Student: An arginine stands beside a patch of hydrophobic side chains on this target, a Nif11 domain-containing protein from an unclassified Synechococcus. How does a minibinder fit there?

The target: MSEEQLNAFREKVQSDALLQGQLKVAADVEAVAAIAAENGFHLKPDNALRMLMWEFQEAELEGGD

The starting binder: SPPRRELESLALYIVLLLILLGDNEDILESIKERLRREAREYGDEAIRELIRMLRRFKRGLRREFPGSRVARNTIRALDEVIEVFEEAIA

Predicted complex (target, then binder):
Amino acid sequence: MSEEQLNAFREKVQSDALLQGQLKVAADVEAVAAIAAENGFHLKPDNALRMLMWEFQEAELEGGD
Amino acid sequence: SPPRRELESLALYIVLLLILLGDNEDILESIKERLRREAREYGDEAIRELIRMLRRFKRGLRREFPGSRVARNTIRALDEVIEVFEEAIA
Repeated sequence: MSEEQLNAFREKVQSDALLQGQLKVAADVEAVAAIAAENGFHLKPDNALRMLMWEFQEAELEGGD
Repeated sequence: SPPRRELESLALYIVLLLILLGDNEDILESIKERLRREAREYGDEAIRELIRMLRRFKRGLRREFPGSRVARNTIRALDEVIEVFEEAIA
């Protein structure tokens, strides 16, 4: 899923109290992705994970804070 | 102590929740309370590693998205979660 789909899903979440309730009790990334899929959004954790891994790689090179 | 891969997955999960829900103060408090309870099970070194990962992501958001309202709101929520973890190891 593109960053555009993540932003679109986020906007739907902001306006939908039932969806907020479902996400609040989701236990992991896979549960979040399943809820998104039920709403027509195909979250791929790879895009968000890629951003985290890039930041983690930079932290290792710089030695932290 | 969980392996680094599992800590990265947990950090990703936290960040995704905060991007999606962090603007709602009641939900953010519920997330913080759950993480406070779960932190008791992780151990101090794992929590320190999580804090480092969350701080790095926060710096990345600030650097890559300096004008984004979503990024600013996510950074605020990340600061609150980091505080929960800092209190857990204090």

Tutor: Its first helix lies along the patch, and its D23 forms a salt bridge with that arginine, the target's R10. Every structure and every gain, loss or tie here is computed, not measured. Mutations are made in the binder, always on the best design so far, the parent.

Student: What does L12W/R34Y do?

Tutor: It comes out behind in the prediction, with no reliable placement. In the parent, L12 in helix 1 nestles against target V29, A48 and L49, while R34 in helix 2 hydrogen-bonds to the backbone of target K24. Tryptophan may be too bulky, or tyrosine may miss that bond.

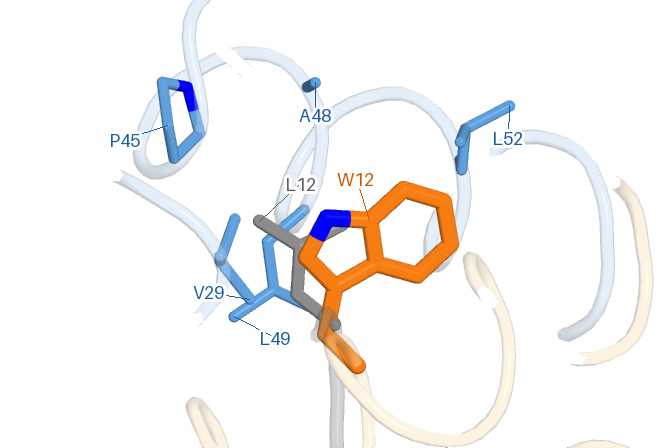
L12W near target V29, A48 and L49, with the old side chain gray, the new one orange and target residues blue. Only one of the repeated predictions is pictured each time, with dashes for its possible hydrogen bonds; the text follows the consensus of the predictions, so the two can differ.

Student: And M53I/V70D, in helices 3 and 4?

Tutor: It ranks about level. D70 keeps valine's contact with target R10 and adds a salt bridge, but the binder moves, and position 53 and binder E8 both leave target F56. Gain and loss may cancel, so the parent stays.

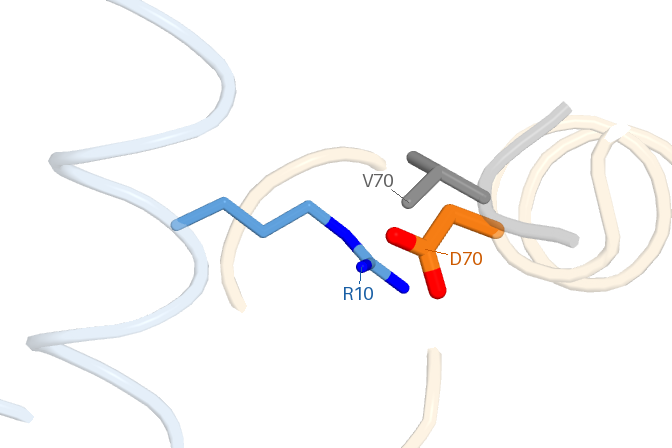
V70D beside target R10.

Student: How about L16R/R59K?

Tutor: Predicted affinity is lower, and the binding arrangement is uncertain. L16 in helix 1 rests against target V29, plausibly a poor place for a charge. R59 in helix 3 only grazes target D65.

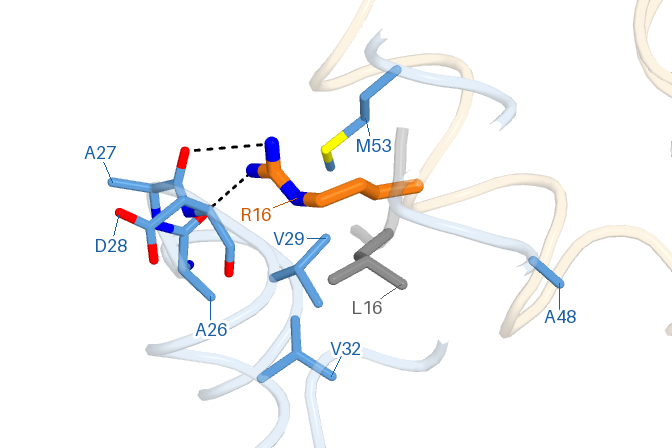
L16R near target V29, V32 and A48.

Student: What about L20M/R56E?

Tutor: This ranks lower, without a dependable structure. L20, late in helix 1, fits among target F9, R10 and L23. R56 in helix 3 pairs with target E62, which glutamate would probably repel, though either mutation could be responsible.

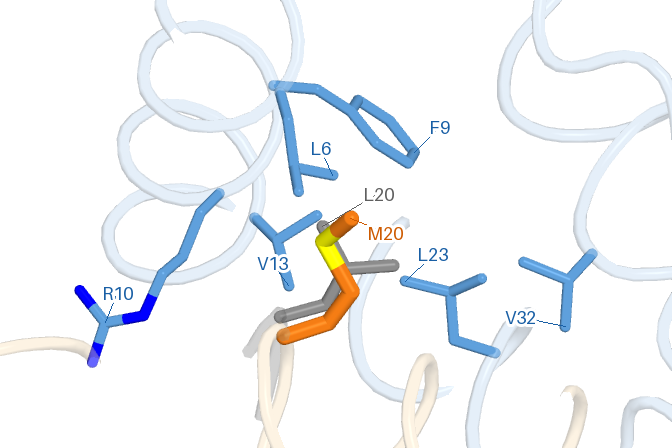
L20M among target F9, R10 and L23.

Student: And V15L/R34W?

Tutor: It is expected to be a weaker binder, and its position is unresolved. V15 in helix 1 has no lasting target contact. Tryptophan may fail to replace arginine's bond to the target K24 backbone.

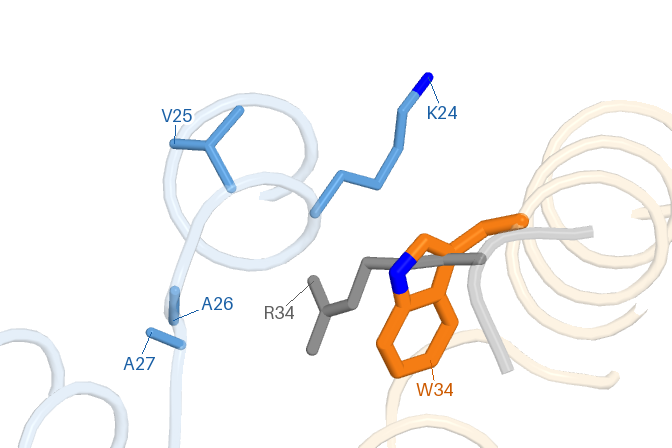
R34W near target K24, V25 and A26.

Student: What happens with L16K/R34N?

Tutor: It falls behind in the prediction, with no trustworthy fit. Lysine brings charge toward target V29, and asparagine may be too short to reach the target backbone.

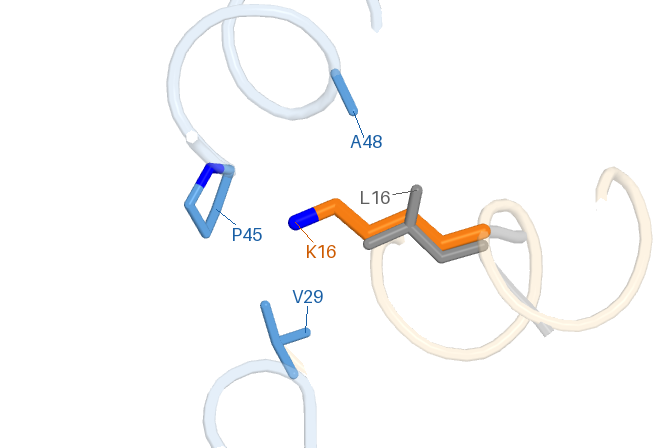
L16K, laid onto the earlier design's pose, near target V29, P45 and A48.

Student: And L21K/R59H?

Tutor: Predicted affinity drops, and no clear complex emerges. L21, near the end of helix 1, lies against target Q20 and L23. Losing that hydrophobic contact seems costlier than losing R59's faint one.

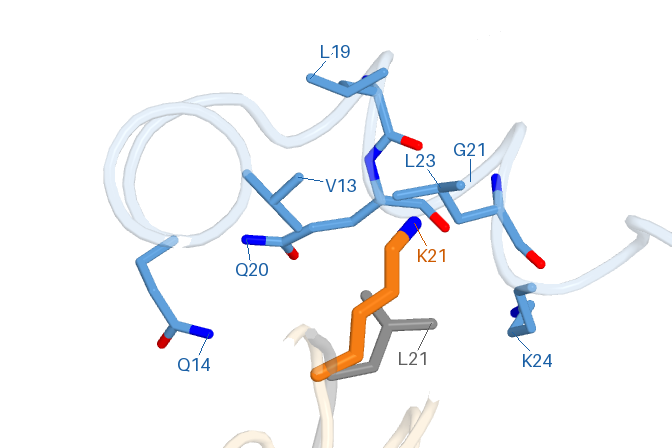
L21K, laid onto the earlier design's pose, near target Q20, L23 and K24.

Student: How does I19V/R56I fare?

Tutor: It roughly ties, so the parent stands. Position 19 in helix 1 keeps its hydrogen bond to target R10, which uses the backbone. I56 gives up the salt bridge to target E62, suggesting that it is dispensable. As the binder resettles, its L16 gains target V32, while its E8 and M53 lose target F56.

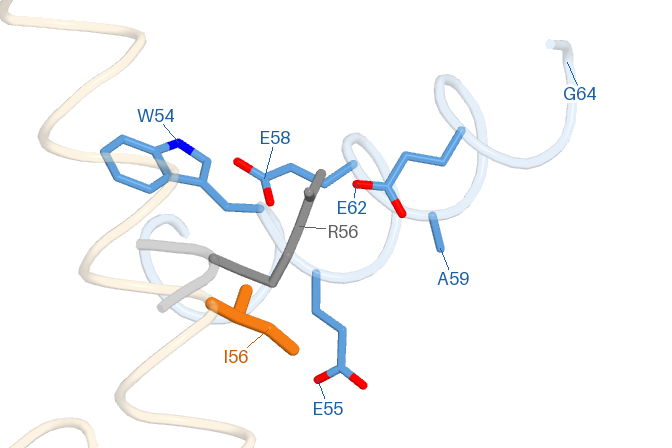
R56I near target E58, A59 and E62.

Student: What about L12A/Y13L, neighbors in helix 1?

Tutor: It comes out far ahead in the prediction and becomes the parent. A12 retains only target L49. L13 loses tyrosine's hydrogen bond to the target A26 backbone but still meets target D28 and V29. Meanwhile, binder L16 gains target V32, and binder L21 gains target K24. Smaller side chains may let the helix seat better, though neither mutation can be credited alone.

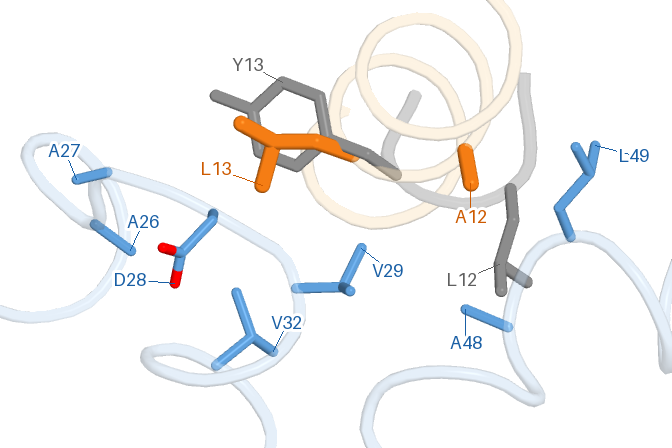
L12A/Y13L near target D28, V29 and L49.

Student: And S9K/R34I?

Tutor: That ranks far lower. Position 9 in helix 1 swaps a light touch on target V29 for one on P45. I34 contacts target D28 but cannot supply the hydrogen bonds arginine now makes to the backbone of target K24 and A26, a likely cost. The binder slides, and its L21 loses target K24.

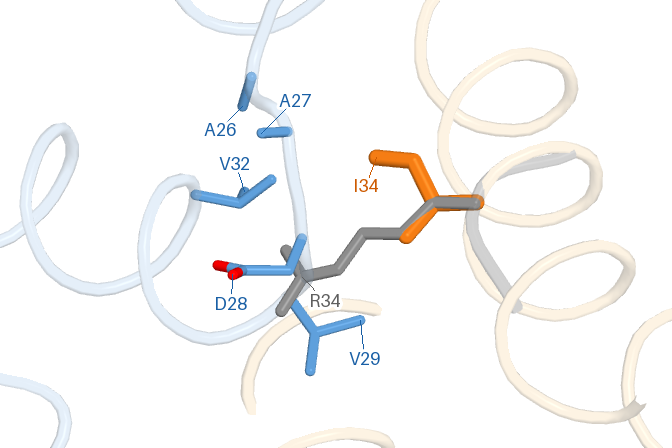
R34I near target A26, A27 and D28, with the old binder laid onto the new pose.

Student: What does L21E/G60F give?

Tutor: Predicted affinity is much lower, with no credible placement. L21 sits among target V13, Q20, L23 and K24, where a charge is probably unwelcome, as L21K also suggests. G60 in helix 3 has no regular contact, but phenylalanine adds bulk that could matter too.

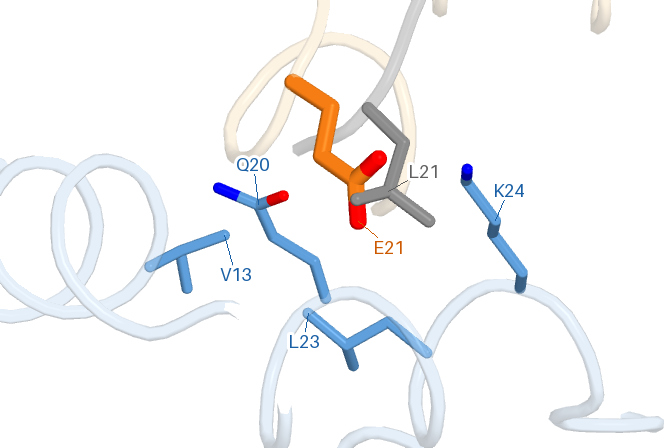
L21E among target V13, Q20, L23 and K24.

Student: And N24E/I27Y?

Tutor: It is expected to be a much weaker binder. Loop position 24 loses its faint contact with target Q20. In helix 2, Y27 keeps isoleucine's contact with target K24 but not Q20, and binder L21 also loses target K24. The ring may crowd this corner.

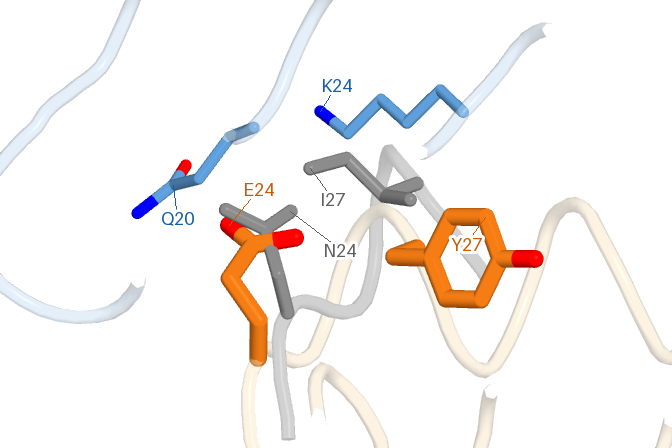
N24E/I27Y beside target Q20 and K24.

Student: How about V15I/S30D?

Tutor: It ranks higher and is the new parent. In helix 2, S30 only skims target K24, whereas D30 lies against it and forms a salt bridge. I15 just brushes target L52, and binder L16 loses target V32. The charge pair is the likelier explanation, though it isn't tested alone.

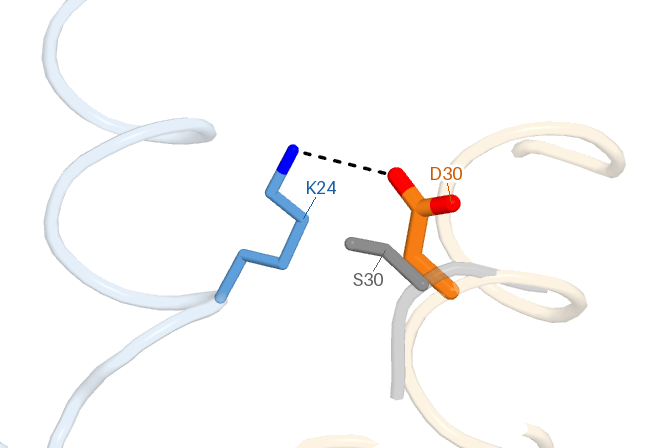
S30D beside target K24.

Student: And L16M/R34K?

Tutor: It comes out behind in the prediction. The binder repositions, and M16 meets target L6 instead of V29 and A48. K34 keeps the charge yet loses the bonds to target K24 and A26, so arginine's forked hydrogen-bonding tip may be what counts.

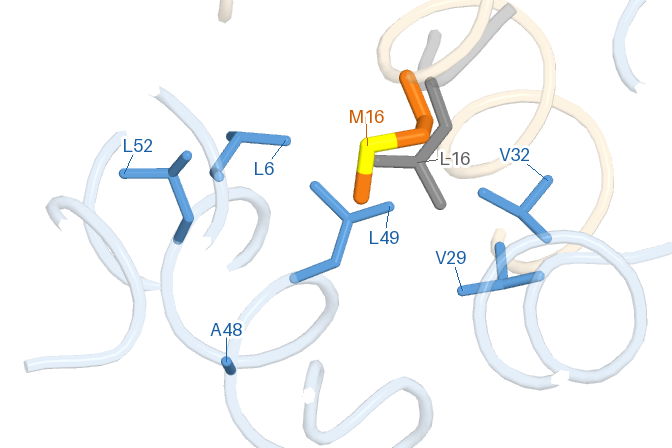
L16M near target L6, V29 and A48.

Student: What about L35V/F65R?

Tutor: Predicted affinity is higher, and both mutations carry forward. Position 35 in helix 2 has no persistent target contact either way. Loop residue F65 hardly reaches target E3, but R65 forms a salt bridge with it. The binder also adjusts, its L16 trading target V29 for V32 and L49. Either the bridge or the repacking may help.

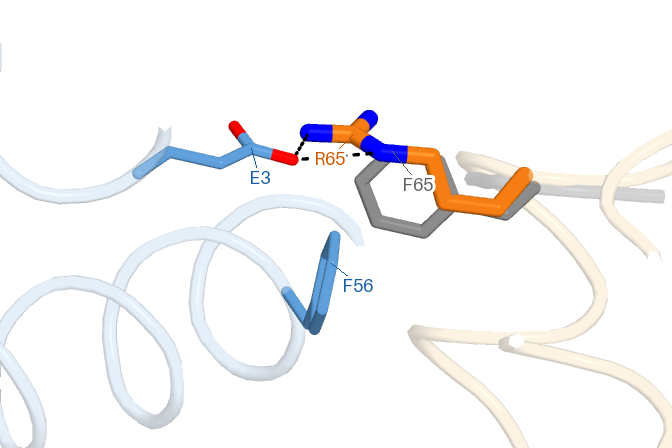
F65R near target E3 and F56.

Student: And I27V/E49V?

Tutor: The ranking is essentially unchanged, and the parent remains. V27 holds target K24 but loses Q20, which binder N24 now hydrogen-bonds, perhaps compensating. Position 49 in helix 3 stays clear of the target.

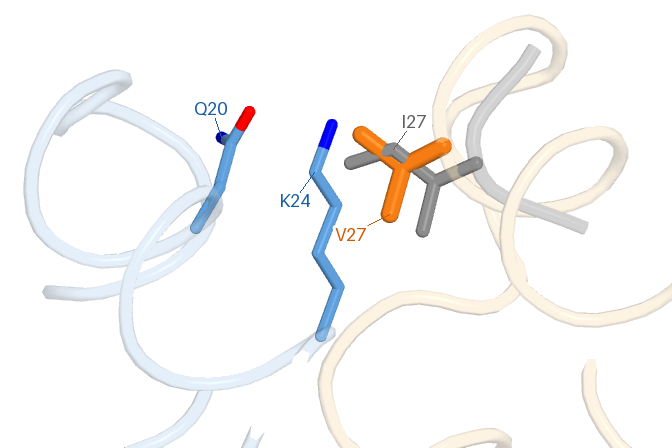
I27V beside target Q20 and K24.

Student: What does L20M/R34E do?

Tutor: It is expected to be a weaker binder. M20 keeps target F9 and L23 but exchanges L6 and R10 for V13. Glutamate cannot donate arginine's hydrogen bonds, and E34 disengages. Binder A12, L13 and I19 also lose hydrophobic contacts, so the cost may be shared.

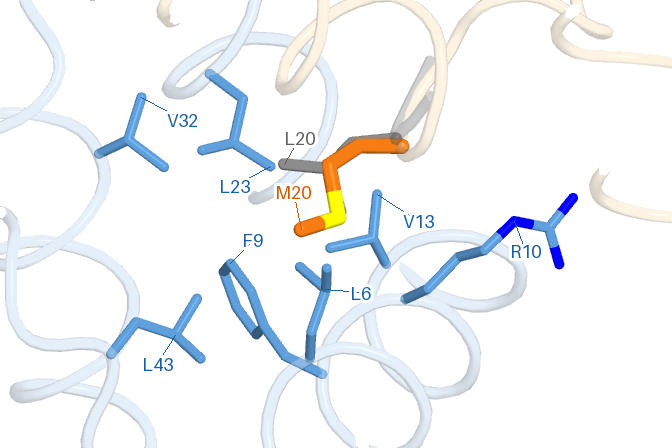
L20M among target L6, F9, V13 and L23.

Student: Which design is best overall?

Tutor: The one carrying L12A/Y13L/V15I/S30D/L35V/F65R. It ranks far above the start, with a confidently predicted interface.

Its sequence: SPPRRELESLAALIILLLILLGDNEDILEDIKERVRREAREYGDEAIRELIRMLRRFKRGLRRERPGSRVARNTIRALDEVIEVFEEAIA

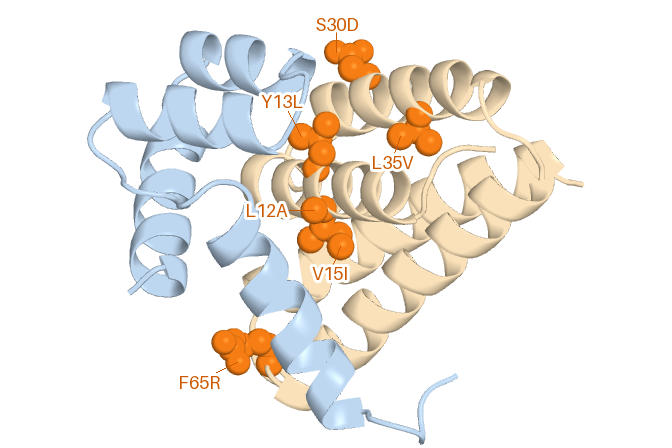
The final complex, with the target pale blue, the binder pale orange and side chains that differ from the start as orange spheres.

Student: So what does this target want from a binder?

Tutor: The predictions favor a hydrophobic first helix with modest side chains: A12 and L13 against target L49 and V29, L16 against target L6, V32 and L49, and L20 and L21 around target F9 and L23. Binder position 27 suits isoleucine or valine, and binder F57 covers target L52, M53 and F56.

Around that core, they favor binder D23 opposite target R10, D30 opposite target K24, R65 opposite target E3, and R34 bonding to the backbone of target K24 and A26.

They argue against charges at binder positions 16 and 21, large rings at 12 or 27, methionine at 16 or 20, and replacing R34. Since the mutations all come in pairs, each of these preferences is an inference.